# Nanobody substitutions against O-acetyl-ADP-ribose deacetylase

The target is O-acetyl-ADP-ribose deacetylase, also called regulator of RNase III, and the binder is a 119-residue nanobody.

Target sequence: MVDVTVTPEPVTELPDNTIFVFGSNKAGFHGGGAARYAHQHFGAEWGVGDGATGRCYAIDTMSGWEEMRAAVERFLAYAAEHPDLTFWVSRLGTGIAGYPVTEVASLFTHHGDNVVLPASFQTH

Starting binder: EVQLQESGGGLVQAGGSLRLSCAASGRTFGIAQFGWFRQAPGKEREFVAEIVLIRGGTYYADSVKGRFTISRDNAKNTVYLQMNSLKPEDTAVYYCAAEDETPEDAVYWGQGTQVTVSS

Predicted starting complex, target first:
């Protein structure tokens, strides 16, 4: 049974009305890790590196910190406009992008009730 | 478990060329993409180039586009970075990274190789 109070690590299935939020490169080349899984199973489109795509939302984590922070801000605004959906945020930015968990977690300090974070973003 | 070893770094004059290699060993079956990153003293590590294996797509940082080429030799589990028209600002330690295909986002890093571009 999946604990819906935190995003599973990893996410391999999505409940109804749930959007998988994952880290991408700018080009949307979803070739490995969570991005590959999102492309194969949740409808994330090859070539979409930012924004809503299939049952997912892509966040560009590979273009530098300021671009990532702006992308997260766009995501949070998007989530606020869709209160009927639940957004499961992955450990984005902490894989090949290489940012410390504490830095990435700080981008999600203020979020709506429909945004769910992984346990690792909540243990600091 | 995957081990990555970079080679080919060194000192080169501005305008010159250098080819870096990244040899992968161990359980390489599940690797889905390789990337090159670099870090100059006192700066954050930055992305340079990426090759995605299942479709062969390549992606480059704006600062190196047109000058650097990432490629792969499938037979040798080796990834290359061809660096042309080198500039002093390309001076850095260059790291190879590999990401596996699983949703856990496992990432493996090499030890790095120094590239120094003299003016």
């Amino acid at each position: 049974m999946v604990d819906v109070t935190v995003t599973p690590e990893p996410v391999t299935e999505l409940p109804d009305n749930t959007i998988f939020v994952f880290g991408s490169n700018k080009a949307g080349f979803h070739g490995g890790g969570a991005a590959r899984y999102a492309h194969q199973h949740f409808g994330a489109e090859w070539g979409v590196g930012d924004g809503a795509t299939g049952r997912c939302y892509a966040i560009d984590t590979m273009s530098g910190w300021e671009e990532m922070r702006a992308a997260v801000e766009r995501f949070l605004a998007y989530a606020a406009e869709h209160p009927d959906l639940t957004f499961w945020v992955s450990r984005l930015g902490t894989g090949i992008a290489g940012y410390p968990v504490t830095e990435v977690a700080s981008l999600f300090t203020h979020h709506g009730d429909n945004v769910v974070l992984p346990a690792s973003f909540q243990t600091h | 478990e995957v081990q990555l070893q970079e080679s080919g770094g060194g000192l080169v004059q501005a305008g010159g060329s250098l080819r870096l290699s990244c040899a992968a060993s161990g359980r390489t079956f599940g690797i889905a993409q390789f990337g090159w990153f670099r870090q100059a003293p006192g700066k954050e590590r930055e992305f340079v180039a990426e090759i995605v294996l299942i479709r062969g797509g390549t992606y480059y940082a704006d600062s190196v586009k047109g000058r650097f080429t990432i490629s792969r030799d499938n037979a040798k589990n080796t990834v290359y970075l061809q660096m042309n028209s080198l500039k002093p600002e390309d001076t850095a330690v260059y790291y190879c990274a590999a990401e596996d295909e699983t949703p856990e986002d496992a990432v493996y890093w090499g030890q790095g190789t120094q590239v120094t571009v003299s003016s």

The site consists mostly of target loops, including P10–T12, N25–G33 and G95–Y99, alongside helical A34, R36 and Y37. Numbering runs sequentially along each chain, without an antibody scheme.

All structures and outcomes here are unverified predictions from a model, not measurements. Each round alters the parent, the best binder so far, and only improvements are carried forward.

## Round 1: Q33→S, T58→L, T102→F, E104→F

In the parent, Q33 (CDR1) and T58 (CDR2) graze target F29. In CDR3, T102 skims target G33 and A34, and E104 rests on target P10. Adding these substitutions should make binding much weaker. The model cannot place the variant reliably. The new phenylalanines may crowd CDR3, but no substitution is isolated.

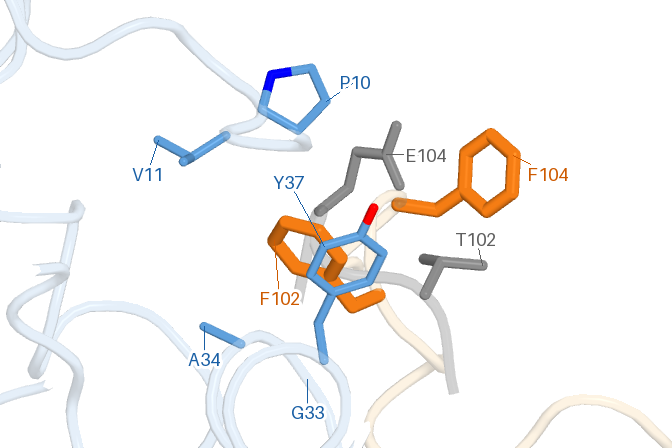
T102→F and E104→F near target P10, A34 and Y37, with old side chains gray, new ones orange and target residues blue. The close-ups each come from a single predicted structure, whose polar contacts are dashed; only those that persist from model to model count as bonds in the text.

## Round 2: R55→N, Y59→H, E99→T, V107→N

In CDR2, R55 lies against target W46, and Y59 against target K26 and A27. In CDR3, E99 and V107 both meet target I96. Relative to the parent, the set seems to strongly disfavor complex formation. No dependable pose emerges. Polar asparagine may be a poor neighbor for the target's hydrophobic I96.

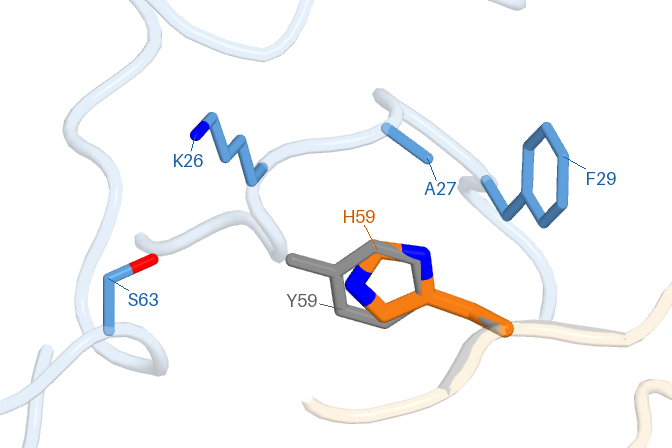
Y59→H, overlaid on the parent's pose, near target K26, A27 and F29.

## Round 3: R55→G, G57→I, T102→S

R55 contacts target W46, nearby G57 brushes target F29, and T102 skims target G33 and A34. Predicted affinity is greatly diminished versus the parent. G55 gives up its contact, I57 covers target F29 and W46, and S102 stays peripheral. This plausible exchange of contacts does not explain the loss.

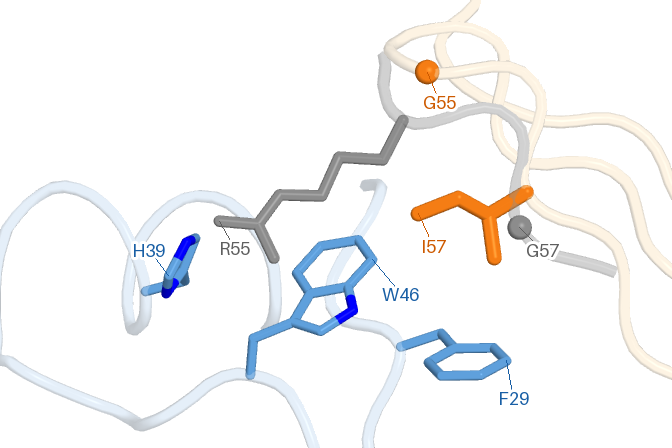
G57→I and R55→G near target F29, H39 and W46.

## Round 4: T102→S, E104→T, V107→A

Within CDR3, T102 lightly touches target G33 and A34, E104 meets target P10, and V107 meets target G95 and I96. Modelled binding improves, and this becomes the parent. The smaller side chains keep the same partners. Less bulk, or one less negative charge, may help the loop settle, though the credit cannot be divided.

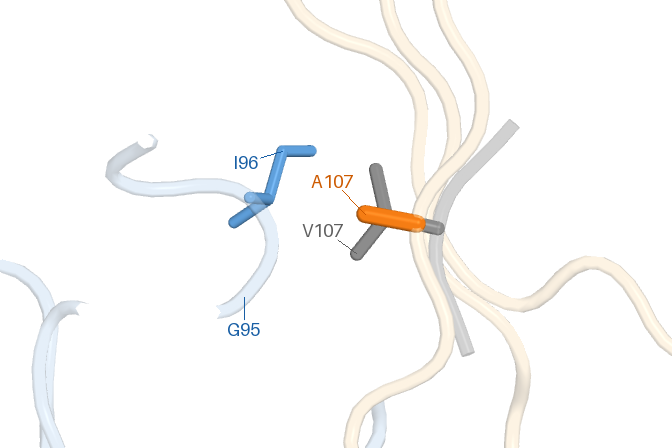
V107→A beside target G95 and I96.

## Round 5: Q33→V

Q33 has only glancing contact with target F29, G31, G32 and I96. This substitution should make binding tighter, and it is carried forward. V33 sits against target G31. Glycine leaves its backbone accessible, and compact valine probably fits there better than long, polar glutamine.

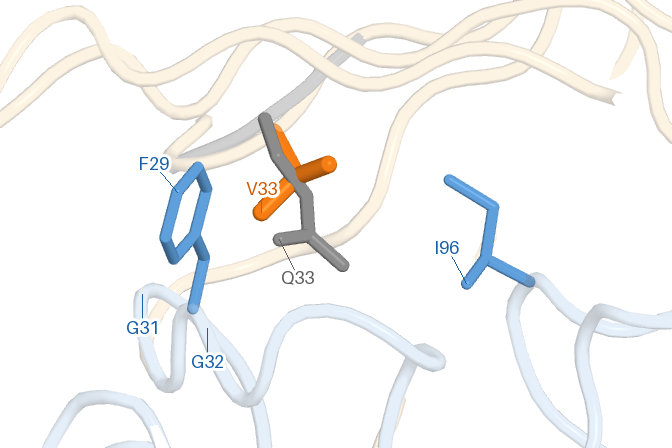
Q33→V among target F29, G31, G32 and I96.

## Round 6: D100→E

In CDR3, the backbone of D100 hydrogen-bonds to that of target G33. Lengthening the side chain seems to strongly disfavor complex formation. The bond survives, but binder T104 loses target P10. Aspartate may therefore help shape the loop in a way that glutamate, despite its equal charge, cannot.

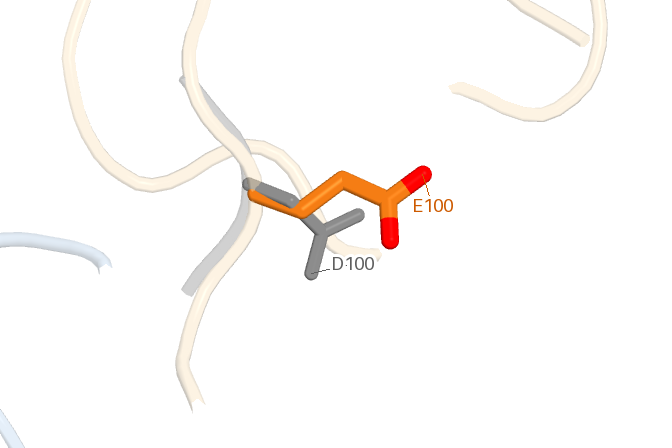
D100→E, with no target residue near enough to show.

## Round 7: I54→R, T58→S, E101→K, P103→N

I54 touches target R36, with which E101 forms a salt bridge. T58 grazes target F29, and P103 nestles against target P10 and Y37. Predicted affinity falls sharply. N103 gains a hydrogen bond to the backbone of target V11, but the salt bridge disappears and both R54 and K101 sit by target R36. Charge repulsion is a likely contributor.

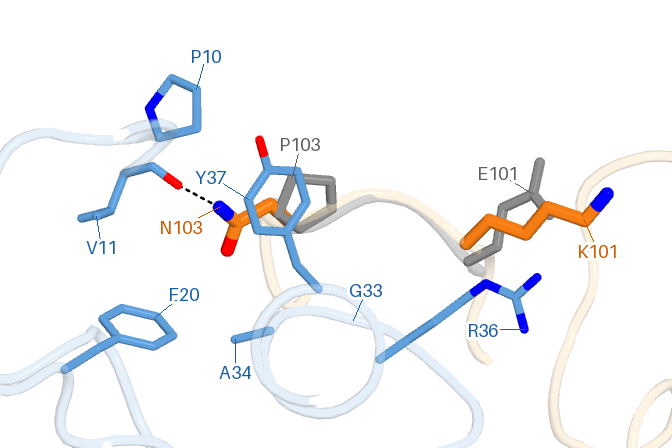
P103→N and E101→K near target P10, V11, R36 and Y37.

## Round 8: V33→T, Y59→W, E101→Y

V33 meets target G31, Y59 meets target N25 and A27, and E101 pairs with target R36. Modelled binding deteriorates. T33 keeps its contact and W59 adds target K26, while Y101 touches target R36 without a salt bridge. The lost charge pairing or the extra polarity at 33 could be responsible.

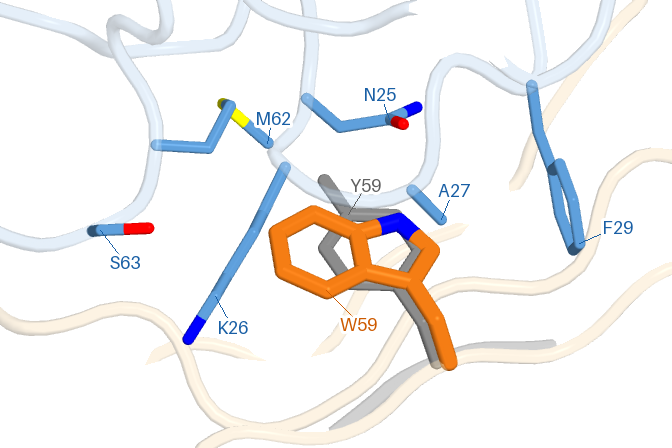
Y59→W beside target N25, K26 and A27.

## Round 9: R55→M, Y59→D, A98→F, S102→I

R55 now hydrogen-bonds to target H39 besides touching target W46, and Y59 covers target N25 and A27. A98 grazes target I96, and S102 target G33 and A34. These substitutions should make binding much weaker. M55 loses the hydrogen bond, D59 hardly reaches its partners, and F98 and I102 add bulk without firmer contact. Losing the ring at 59 plausibly contributes.

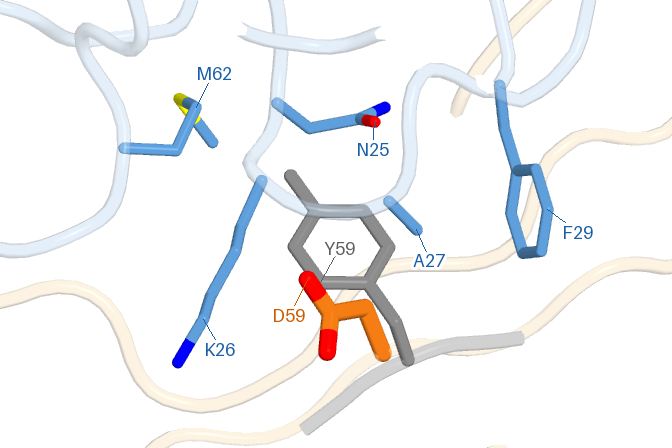
Y59→D near target N25, K26 and A27.

## Round 10: I54→W, E99→L, E101→D, D105→Y

I54 and E101 flank target R36, E99 meets target I96, and D105 hydrogen-bonds to the backbone of target A34. The combination seems to strongly disfavor complex formation. W54 and Y105 form new hydrogen bonds to target G31 and S90, respectively, and L99 touches target G32 and I96. These gains apparently cannot offset losing the bond to A34 and the salt bridge, which the shorter D101 fails to make.

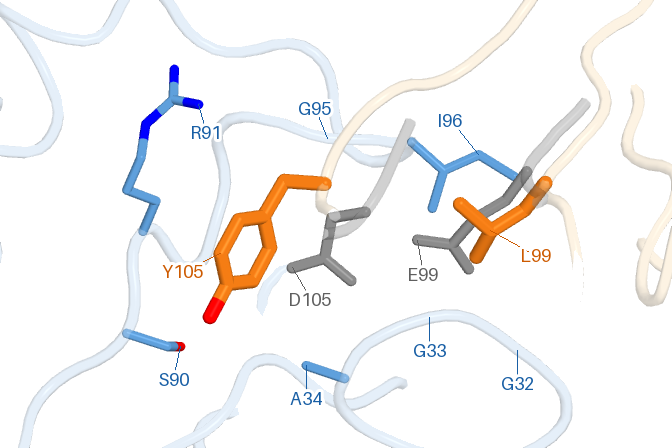
D105→Y and E99→L near target A34, S90, R91 and I96.

## Round 11: F29→S, V52→I, R55→G, G57→I

The binder's F29, in CDR1, has no lasting target contact. In CDR2, V52 meets target G31, R55 engages target H39 and W46, and G57 brushes target F29. Predicted affinity improves, making this the parent.

S29 and G55 make no stable contact, while I52 and I57 both lie against target F29 and W46, a natural match of aliphatic and aromatic surfaces. R55→G and G57→I also appeared in round 3, so their effect seems to depend on the accompanying residues.

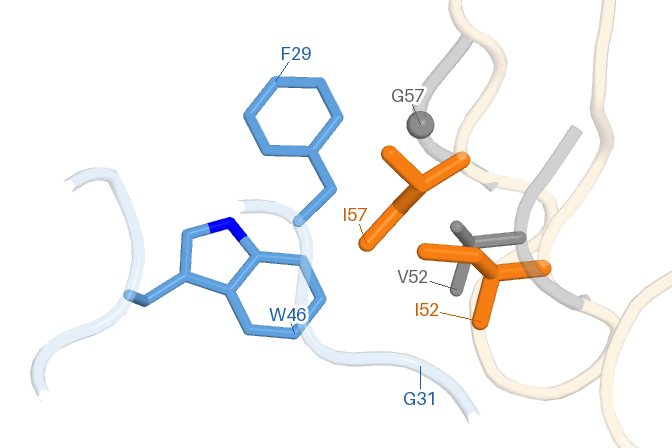
V52→I and G57→I against target F29, G31 and W46.

## Round 12: I52→V, I57→T, S102→R, T104→G

I52 and I57 share target F29 and W46, S102 skims target G33 and A34, and T104 meets target P10. Modelled binding remains comparable, so the parent stays. V52 retains only target G31, T57 keeps both aromatic partners, R102 stays peripheral and G104 loosens from target P10. These positions appear to have some latitude, unless opposing effects cancel.

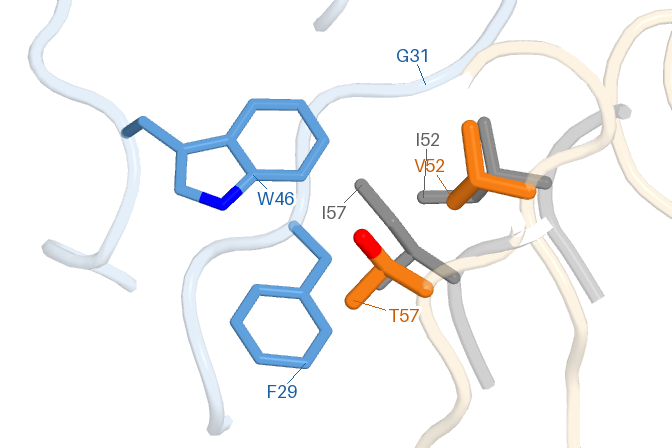
I52→V and I57→T near target F29, G31 and W46.

## Round 13: S102→Y

S102 has only marginal contact with target G33 and A34. Tyrosine here should make binding weaker. Y102 reaches target P10, V11 and Y37 and hydrogen-bonds to the V11 backbone. Elsewhere, however, V33 trades target G31 for I96, I52 loses target W46, and E99 loses target G32. Wedging in the ring probably shifts the rest of the interface.

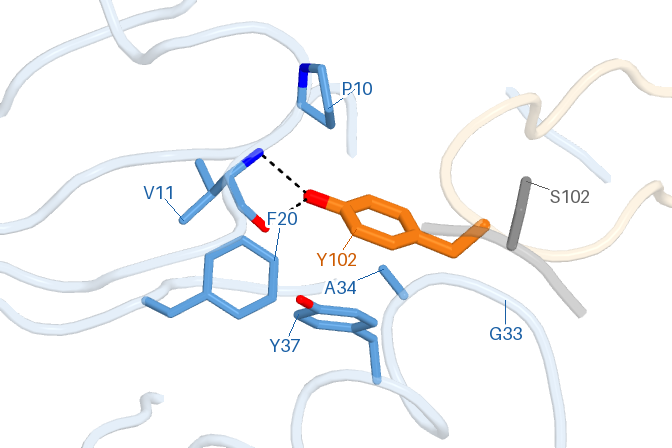
S102→Y among target P10, V11, G33, A34 and Y37.

## Round 14: I52→K, D100→Q, S102→N, A107→G

I52 contacts target F29, G31 and W46, and D100 bonds to target G33. S102 skims target A34, and A107 meets target G95 and I96. Together the substitutions seem to strongly disfavor complex formation. The variant's placement is uncertain. A charge against the aromatic patch and another replacement of D100 are both suspects.

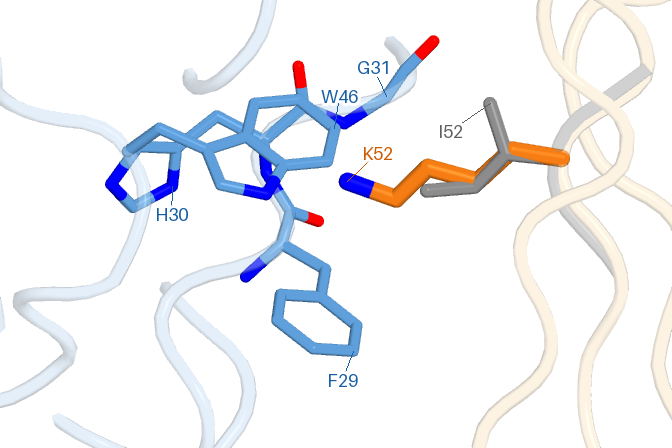
I52→K, overlaid on the parent's pose, near target F29, G31 and W46.

## Round 15: Y59→H, E99→V, P103→S, D105→A

Y59 touches target N25, A27 and F29, while E99 spans target G32, G33 and I96. P103 meets target P10 and Y37, and D105 bonds to target A34. Predicted affinity drops steeply, with no trustworthy pose. Shrinking these side chains may remove too much support, and losing proline may loosen CDR3.

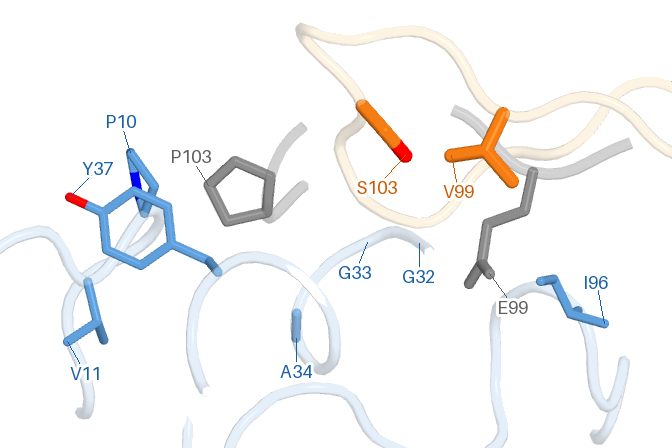
E99→V and P103→S near target P10, G33, Y37 and I96.

## Round 16: G30→N, E101→I, S102→Y

In CDR1, G30 has no persistent target contact. E101 pairs with target R36, and S102 skims target G33 and A34. Modelled binding deteriorates. N30 stays clear, I101 touches target R36 without a salt bridge, and Y102 repeats its round 13 contacts. Tyrosine alone produced a comparable setback, so the bridge's value remains uncertain.

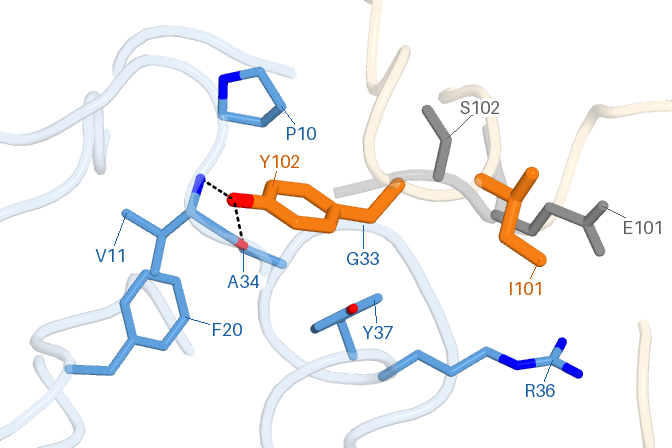
S102→Y and E101→I near target V11, R36 and Y37.

## Round 17: I57→T

I57 lies against target F29 and W46. Threonine should make binding no different, and the parent stays. T57 keeps target F29 but releases W46, suggesting that this second contact is dispensable.

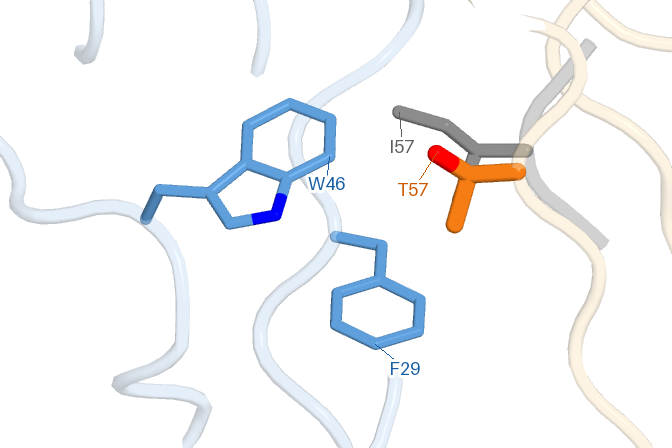
I57→T beside target F29 and W46.

## Round 18: A32→G, I54→V, Y59→F, T104→D

In CDR1, A32 grazes target G31, G32 and R36. I54 also brushes target R36, Y59 meets target N25, A27 and F29, and T104 meets target P10. The set seems to strongly disfavor complex formation. G32 and V54 recede from the target, F59 trades target F29 for K26, and D104 only grazes target P10 and R91. Small packing losses may add up, but no single cause stands out.

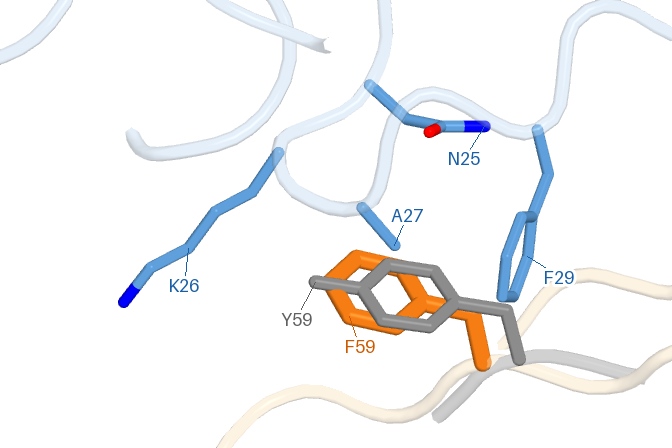
Y59→F near target N25, K26, A27 and F29.

## The resulting design

The best design comes from round 11, combining F29→S, Q33→V, V52→I, R55→G, G57→I, T102→S, E104→T and V107→A. It is predicted to bind far better than the start, with a confidently modelled interface.

Final binder: EVQLQESGGGLVQAGGSLRLSCAASGRTSGIAVFGWFRQAPGKEREFVAEIILIGGITYYADSVKGRFTISRDNAKNTVYLQMNSLKPEDTAVYYCAAEDESPTDAAYWGQGTQVTVSS

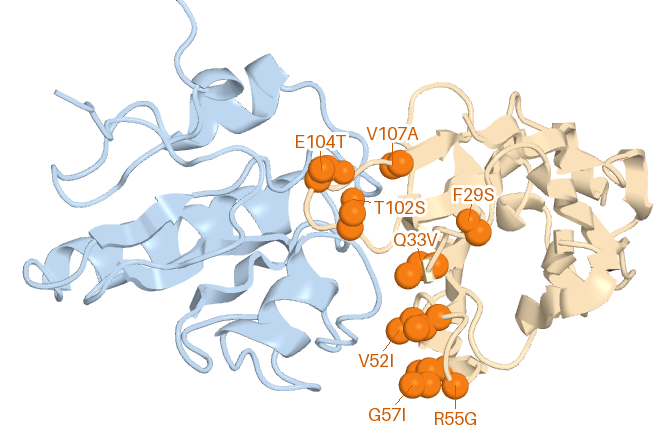
The final complex, with the target pale blue, the binder pale orange and side chains that differ from the start as orange spheres.

## What the target wants

The predictions favor compact, uncharged side chains over target F29, G31 and W46: valine at binder 33, isoleucine or valine at 52, and isoleucine or threonine at 57. Target I96 is surrounded by binder F37, A97, E99, A107 and W109. Binder F37 and F47 cover target M62, and E50 hydrogen-bonds to target N25, though these three were never varied.

In CDR3, the predictions favor aspartate at 100 and accommodate small residues at 102, 104 and 107. They also favor keeping Y59 against target N25 and A27, E101 paired with target R36, P103 against target P10 and Y37, and D105 bonded to target A34, although each was changed only alongside other positions.

The clearest substitutions to avoid are D100→E and S102→Y. Positive charge near target R36 or the aromatic patch also looks unfavorable. Extra contacts appear to help only if the rest of the interface stays seated.